# Fitting a minibinder to a nuclear transport factor 2 family protein

The surface this binder covers, on a nuclear transport factor 2 family protein from Ureibacillus, includes a strand available for backbone pairing, a largely nonpolar patch bordered by charged residues, and a hydrophobic N-terminal helix. The 67-residue minibinder meets it with a short strand and two helices. Every structure and every effect on binding described here is a computer prediction, not a measurement.

Target sequence: MKKWLMFAVAAVFLLSACGNTKSESNGTSEEAYNATANHEKSNGQPEDSVGFEMIGEAFVEAENVPAAEKAKIMAAFNEYIDAFNDKDIGRYGKVLSKNASGFNYDEEIEVVKETFKNHDVKLVDSDATIVKYSDDEAQVVANIDYHVKEHGTDATLNRTVRQVTIFVKEDGDWKITRIVGMEKLDE

Starting binder: DAGFVRILSNGPMLYIMVAFLESVLKRLKEEGAPPAIYEDYKRRYEEERRRYEEAQRREEEEERRRR

Predicted complex (target, then binder):
């Protein structure tokens, strides 16, 4: 009964690598991890800041998106996915707004770098659809399968997230300013 | 809506890592891992959870300011 031996090797290695977590501690609650403090009010969609509509099980595409802008928005979304899957921090950082409204740019880069140190994470998108469009904002909804594997252990996790990726147009380029997800609870 | 958990800010990676570490902790407990191994993963879990909670708090404050 030694199934935990795969974790023992990883744990020893990780002890030497966890020094940076102490410099940032405190100031957060241990219990607010889940969103139970403010459950989402929804009929299947987030409200004022993020929204999408469905007909049946299909996302409803925004009307009147110029073909050239649609191509640019979808290319930016695909580059976001591809850069992440290639673990290319430089390319990933270029698809993000440095003035993002929904995240701190430097923190997001550090989270992704830290994750890649000890994990393989693969994103598989499906049904990506522009659901909101204006001259300076676009929203792409997709189903994204997250596949996580820890290096040096047999630990894995697979989760599907409905994700809305919100872009702003900066100097003619579409950049991610906010990411909102929803995960369906089991039962 | 009771059927969904909303994931805000910093994308889903913080959320997914918390879920990953939680699943590891459950497995380690069920398999009777030595306390030192369990506590190391618990410390990682608690740190990732704090990062996620702080990101959530910042997003909620930003939404209130926009209203």
């Amino acid at each position: 009964m030694k199934k935990w031996l795969m974790f023992a090797v990883a744990a020893v290695f990780l002890l030497s690598a966890c020094g940076n977590t102490k410099s940032e501690s405190n100031g957060t609650s241990e219990e607010a991890y889940n969103a139970t403090a403010n459950h989402e009010k929804s009929n299947g969609q987030p409200e004022d800041s993020v929204g999408f509509e469905m007909i049946g099980e299909a996302f409803v595409e925004a009307e009147n998106v110029p073909a050239a802008e649609k191509a640019k928005i979808m290319a930016a979304f695909n580059e976001y996915i591809d850069a992440f899957n290639d673990k290319d921090i430089g390319r990933y950082g270029k698809v993000l707004s440095k003035n993002a409204s929904g995240f701190n740019y430097d923190e997001e880069i550090e989270v992704v770098k830290e994750t890649f140190k000890n994990h393989d994470v693969k994103l598989v998108d499906s049904d990506a659809t522009i659901v909101k469009y204006s001259d300076d904002e676009a929203q792409v909804v997709a189903n994204i399968d997250y596949h996580v594997k820890e290096h040096g252990t047999d630990a894995t996790l697979n989760r599907t997230v409905r994700q809305v990726t919100i872009f702003v147009k900066e100097d003619g380029d579409w950049k991610i300013t906010r990411i909102v997800g929803m995960e369906k609870l089991d039962e | 809506d009771a059927g969904f958990v909303r994931i805000l800010s910093n994308g889903p990676m913080l959320y997914i890592m918390v879920a990953f570490l939680e699943s590891v902790l459950k497995r380690l407990k069920e398999e009777g891992a030595p306390p030192a191994i369990y506590e190391d993963y618990k410390r990682r879990y608690e740190e990732e959870r704090r990062r996620y909670e702080e990101a959530q708090r910042r997003e909620e404050e930003e939404e209130r300011r926009r209203r």

Each mutant is compared with the parent sequence, meaning the best design so far.

## The strand and the helices beside it

What happens when the binder takes Arg6Gln in its strand, Pro12Leu in its first helix and Arg49Lys in its second? Predicted binding is far weaker. In the parent, Arg6 lies against target Glu40, Pro12 against target Tyr146 and Ile179, and Arg49 against target Glu30 and Tyr33. The mutant cannot be placed reliably on the target, so it offers no contacts to compare. Proline suits the start of a helix and leucine may fit that spot poorly, but any of the mutations could be responsible.

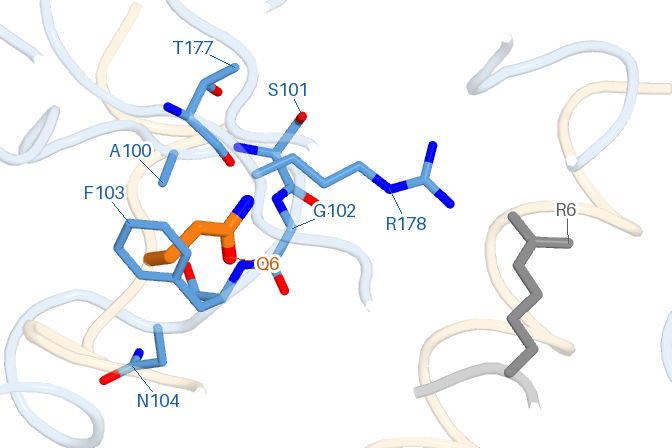
Arg6Gln is overlaid on the parent's pose near target Phe103 and Arg178, with the old side chain gray, the new one orange and target residues blue. In every panel, a dashed line is a polar contact in that particular model; some don't hold up in repeat predictions, and the text doesn't count them.

How does the binder fare with Val5Ile in the strand and Arg67Gln at the C-terminus? It scores below the parent sequence. Binder Val5 makes a backbone hydrogen bond with target Glu183 and touches target Leu185, whereas isoleucine meets target Met182 in a different pose. Binder position 67 has no lasting contact in either form, so disturbed strand pairing is the likelier cause.

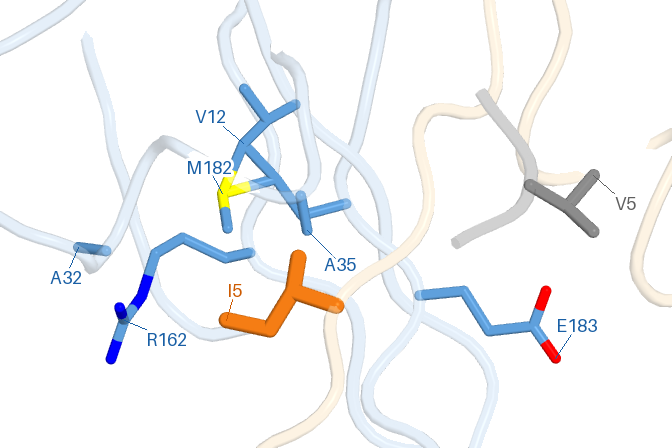
Val5Ile is shown in the mutant's pose with target Arg162, Met182 and Glu183.

What about Arg6Leu in the strand, with Tyr41His and Arg43Glu in the second helix? The modelled interaction gets weaker. Binder Leu6 removes a positive charge near target Arg178 and trades target Glu40 for Met182. Binder His41 keeps the hydrogen bond to target Glu150 but misses target Phe7, while position 43 gives up only glancing contacts. As the pose shifts, binder Leu28, Ala33 and Pro34 also lose their hold on the target's N-terminal helix, which may outweigh any relief from repulsion.

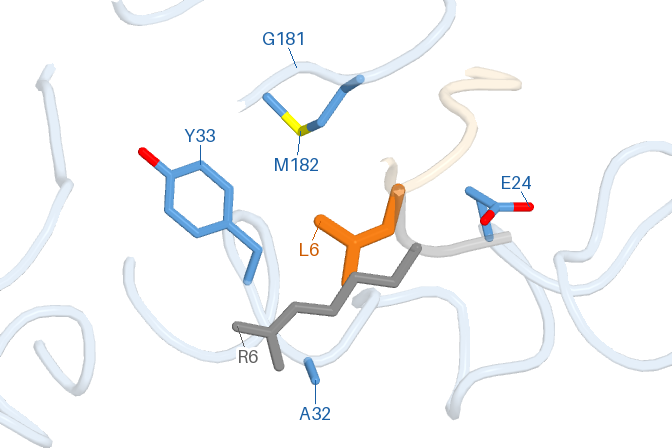
Arg6Leu appears in the mutant's pose with target Gly181 and Met182.

Does it matter if two hydroxyl groups go, through Ser9Ala after the strand and Tyr41Phe in the second helix? Predicted binding is reduced. Binder position 9 only grazes the target either way. Binder Phe41 still lies against target Glu150 but cannot hydrogen-bond to it, and it loses target Phe7. The strand's contacts rearrange too. Together with the histidine mutant, this suggests that tyrosine is useful for combining a large ring with a polar tip, although neither mutant isolates it.

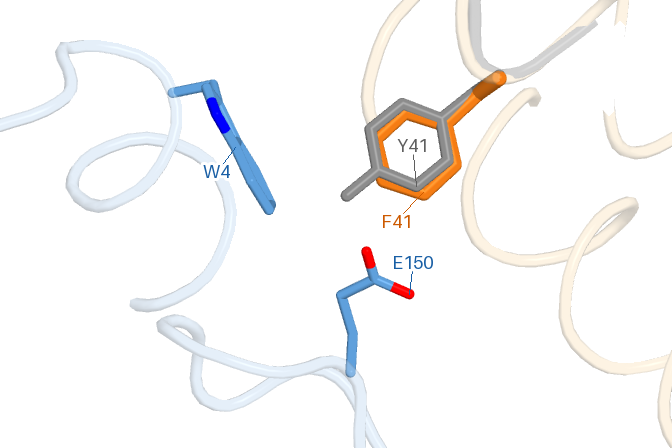
Tyr41Phe is drawn in the mutant's pose with target Trp4 and Glu150.

## Charged helix positions and the binder's N-terminus

What follows from Glu22Phe in the first helix and Arg58Glu in the second? This mutant scores far below the parent. Binder Glu22 hydrogen-bonds to target Tyr33, while phenylalanine finds no stable partner. The charge reversal replaces binder Arg58's salt bridge to target Glu107 with neighboring negative charges. Repulsion plausibly contributes, and in the shifted pose binder Pro12 and Met13 both leave target Tyr146.

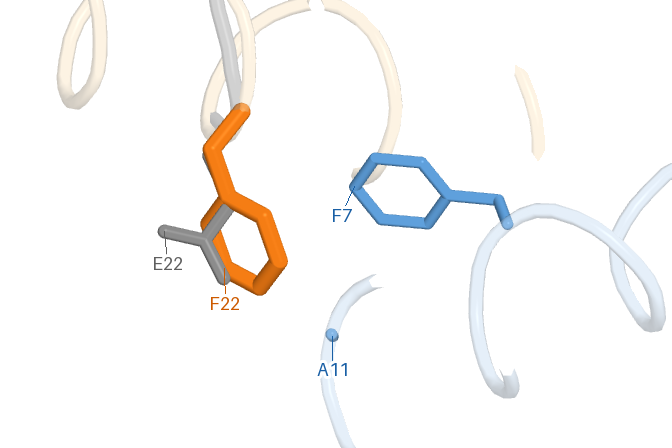
Glu22Phe is shown in the mutant's pose with target Phe7 and Ala11.

How do Asp1Leu at the N-terminus, Val5Asn in the strand and Glu54Leu in the second helix act together? Predicted binding is weaker. Binder Asn5 keeps valine's contacts with target Glu183 and Leu185. The leucines find little to bury against: binder Leu1 stays free, and Leu54 only brushes target Glu107. The pose shifts, separating binder Ile7, Pro12 and Met13 from target Val161, Tyr146 and Thr115, respectively. Contacts at the mutated sites do not explain that movement.

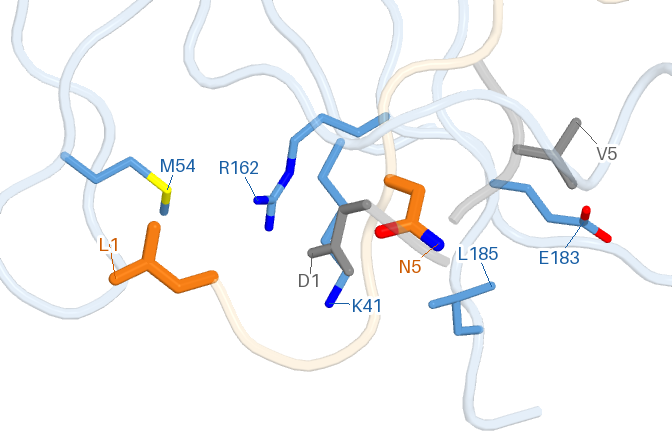
Val5Asn and Asp1Leu appear in the mutant's pose with target Met54, Arg162, Glu183 and Leu185.

What if leucine enters both the strand and the second helix, as Phe4Leu and Glu53Leu? The mutant scores below the parent. Binder Phe4 spreads across target Arg162, Met182, Glu183 and Lys184. Leucine instead touches and pairs with target Leu185, and the backbone bond to target Glu183 passes from binder Val5 to Arg6. The strand seems to slip by a residue without the ring. Binder Leu53 also loses glutamate's contacts with target Ala32 and Tyr33, so the cause may be shared.

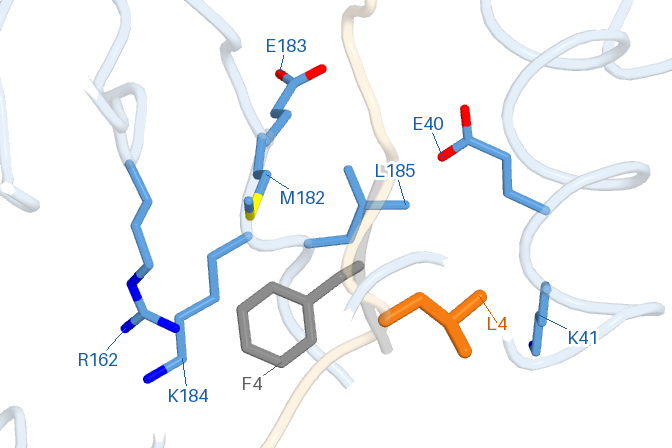
Phe4Leu is drawn with target Arg162 and Met182 through Leu185.

## Along the target's N-terminal helix

What comes of Asp1Asn at the N-terminus, with Asp40Tyr and Tyr52Phe in the second helix? Predicted binding is improved, and all three mutations enter the parent sequence. Binder Asp40 touches only target Leu15, whereas tyrosine covers target Ala11, Leu14 and Leu15. An aromatic ring should suit this hydrophobic face better than a carboxylate, which is costly to remove from water. Binder positions 1 and 52 make no lasting contacts before or after, so Asp40Tyr is the likeliest contributor, though it is not tested alone. The pose also shifts, and binder Arg44 gains a hydrogen bond to target His119.

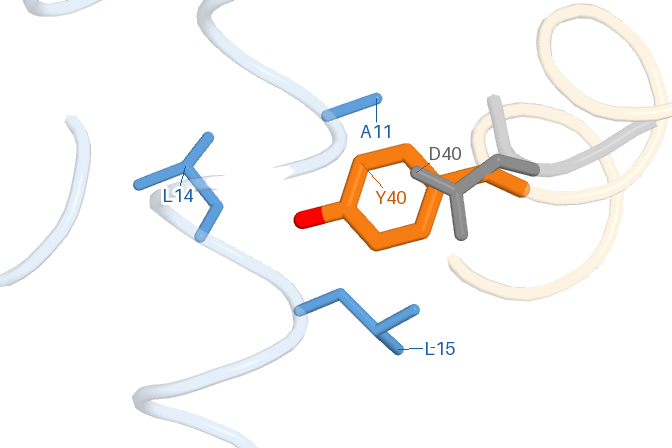
Asp40Tyr is shown beside target Ala11, Leu14 and Leu15.

How does this parent respond to Glu22His in the first helix and Arg44Pro in the second? The modelled interaction weakens. Binder Glu22 has no stable partner in this parent, and histidine gains contact with target Tyr33. Proline, however, removes binder Arg44's salt bridge to target Glu150 and its hydrogen bond to target His119. Lacking a backbone NH, it may also distort the helix, which would fit nearby binder Tyr40 losing target Ala11 and Leu14.

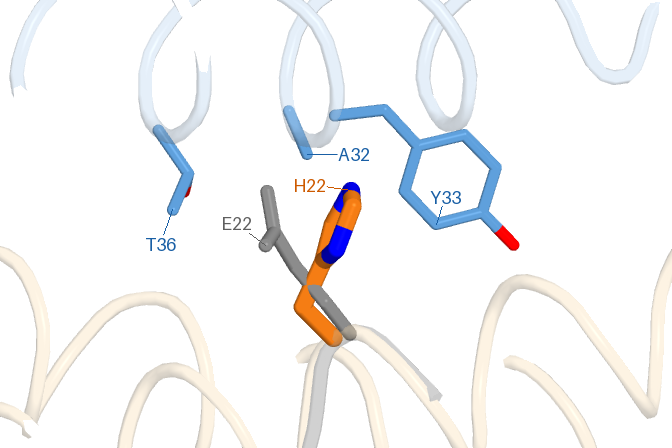
Glu22His appears in the mutant's pose with target Ala32, Tyr33 and Thr36.

## Where the strand turns into the first helix

What is the effect of the loop mutations Ala2Asp and Asn10Leu, with Met17Ala in the first helix? Predicted binding is sharply reduced, and no reliable pose emerges. In the parent, Ala2 and Asn10 only skim the target, but Met17 rests against target Thr115, His119 and Val148. Alanine could leave a gap there, though that is an inference from the parent's contacts alone.

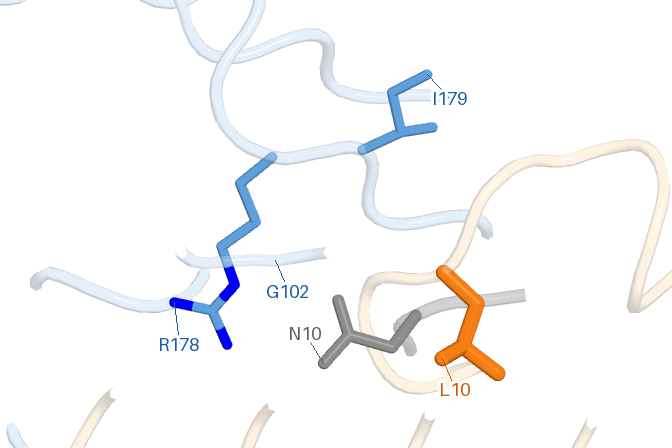
Asn10Leu is drawn with target Gly102, Arg178 and Ile179.

Where do Leu8Gln in the strand and Tyr45Trp in the second helix leave the design? It scores below the parent. Binder Leu8's faint contact with target Gly181 disappears, and the bulky tryptophan only brushes target Ala32. The pose shifts, and binder Met17 loses target Val148. Polar glutamine may be a poor match for the end of the strand, but these small contact changes give no firm explanation.

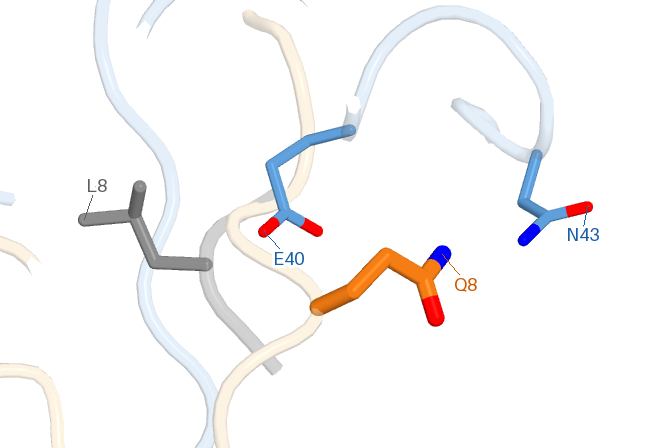
Leu8Gln is shown in the mutant's pose with target Glu40 and Asn43.

What happens with Ser9Thr in the turn, plus Ile37Thr and Glu53Ile in the second helix? The modelled interaction gets much weaker, and the binder's placement becomes uncertain. Of these residues, only binder Ile37 is well engaged in the parent, against target Trp4, Phe7 and Ala8. Smaller, more polar threonine probably suits that patch less well, although the other mutations may also matter.

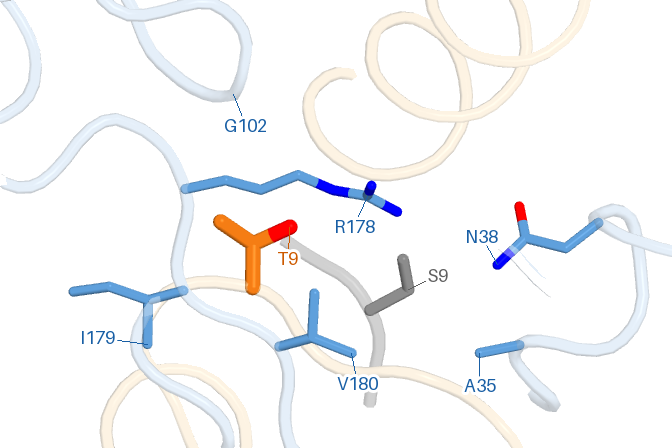
Ser9Thr is overlaid on the parent's pose with target Gly102, Arg178, Ile179 and Val180.

And what of Leu8Phe in the strand with Met17Ile in the first helix? Predicted binding is stronger, and both mutations are carried into the parent sequence. Binder Phe8 lies against target Val161, Ile179, Val180 and Gly181, and forms a backbone hydrogen bond with that glycine, which leucine hardly reaches. Binder Phe4 also gains target Phe52 and Met54. There are losses too: binder Ile17 keeps target Thr115 and His119 but not Val148, and binder Tyr15 leaves target Glu183. Better nonpolar packing along the strand probably outweighs these, though the mutations are not separated.

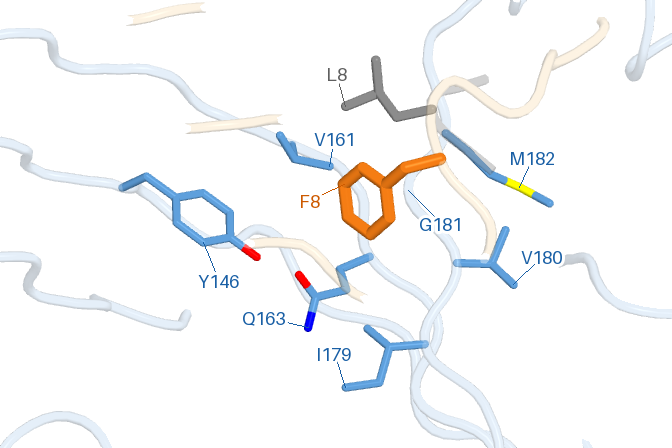
Leu8Phe appears among target Tyr146, Val161, Ile179, Val180 and Gly181.

## The edges of the interface

How does Phe4His in the strand combine with Ile37Val and Glu39Gln in the second helix? Predicted binding is reduced. Histidine gives up binder Phe4's broad packing for a backbone bond to target Leu185, and target Glu183 again pairs with binder Arg6 instead of Val5. This echoes the Phe4Leu mutant and suggests that phenylalanine helps hold the strand in register. The shorter binder Val37 also loses target Trp4, while position 39 loses only a faint touch on target Ser23.

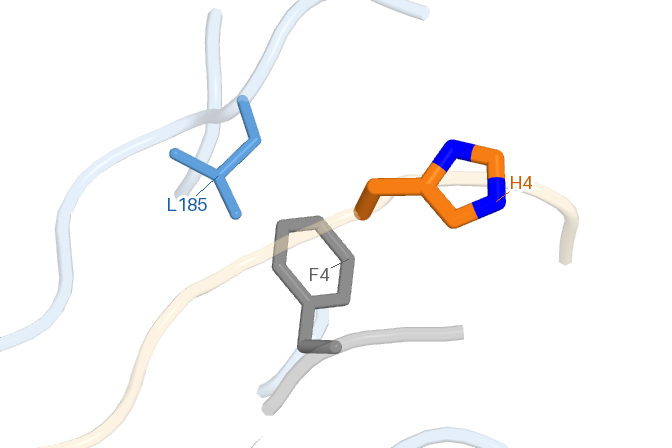
Phe4His is drawn in the mutant's pose with target Leu185.

What do Glu39Gln and Arg49Lys in the second helix do alongside the C-terminal Arg67Gln? Predicted binding is essentially unchanged, and the parent sequence stays. The mutant loses binder Glu39's brush with target Ser23, binder Arg49's contacts with target Tyr33, and the salt bridge that binder Arg67 now makes to target Glu47. Binder Gly11 gains a backbone bond to target Ile179. Either the lost contacts contribute little or the gain offsets them.

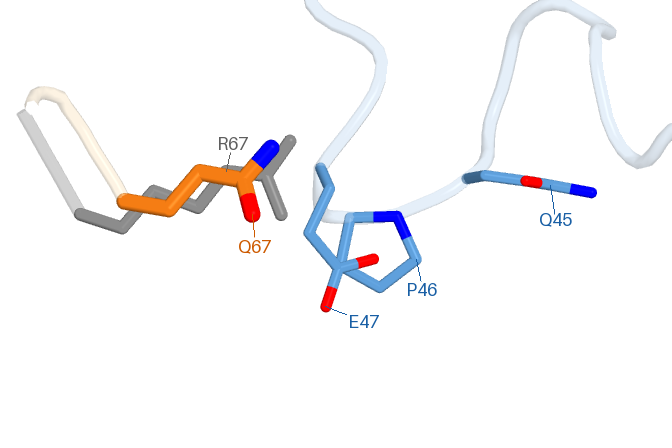
Arg67Gln is shown with target Gln45, Pro46 and Glu47.

## The whole interface

The best design carries Asp1Asn, Leu8Phe, Met17Ile, Asp40Tyr and Tyr52Phe. Its predicted binding is far stronger than the starting binder's, and its interface is modelled with confidence.

Final binder: NAGFVRIFSNGPMLYIIVAFLESVLKRLKEEGAPPAIYEYYKRRYEEERRRFEEAQRREEEEERRRR

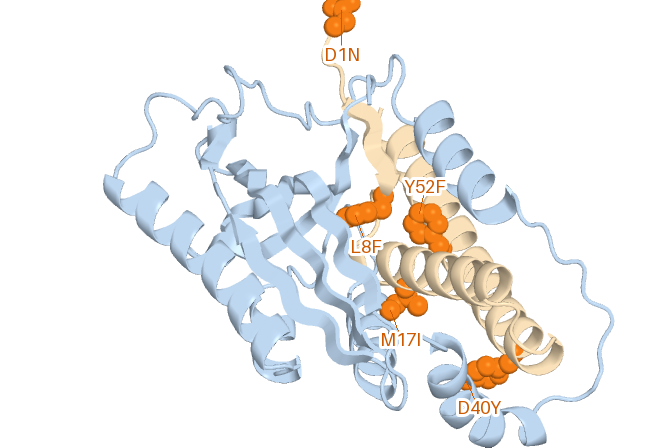
The whole final complex shows the target in pale blue and the binder in pale orange, with side chains that differ from the start as orange spheres.

The predictions favor a binder strand paired with target Gly181 through Leu185, carrying phenylalanine at positions 4 and 8, valine at 5 and isoleucine at 7. In the binder's first helix, nonpolar Pro12, Met13, Ile16, Ile17 and Phe20 cover the patch around target His119 and Tyr146, though only positions 12 and 17 are varied here. Against the target's N-terminal helix, they favor substantial hydrophobic side chains, as in binder Ile37 and Tyr40.

Around this core, the favored design matches polar partners: binder Tyr41 and Arg44 with target Glu150, binder Arg51 and Arg58 with target Glu114 and Glu107, and binder Glu59 and Glu63 with target Arg178.

Because every mutant combines mutations, each preference is an inference. With that caution, the predictions argue against making the nonpolar anchors smaller or more polar, shifting the strand's register, putting proline in the middle of the second helix, or facing target Glu107 with another negative charge.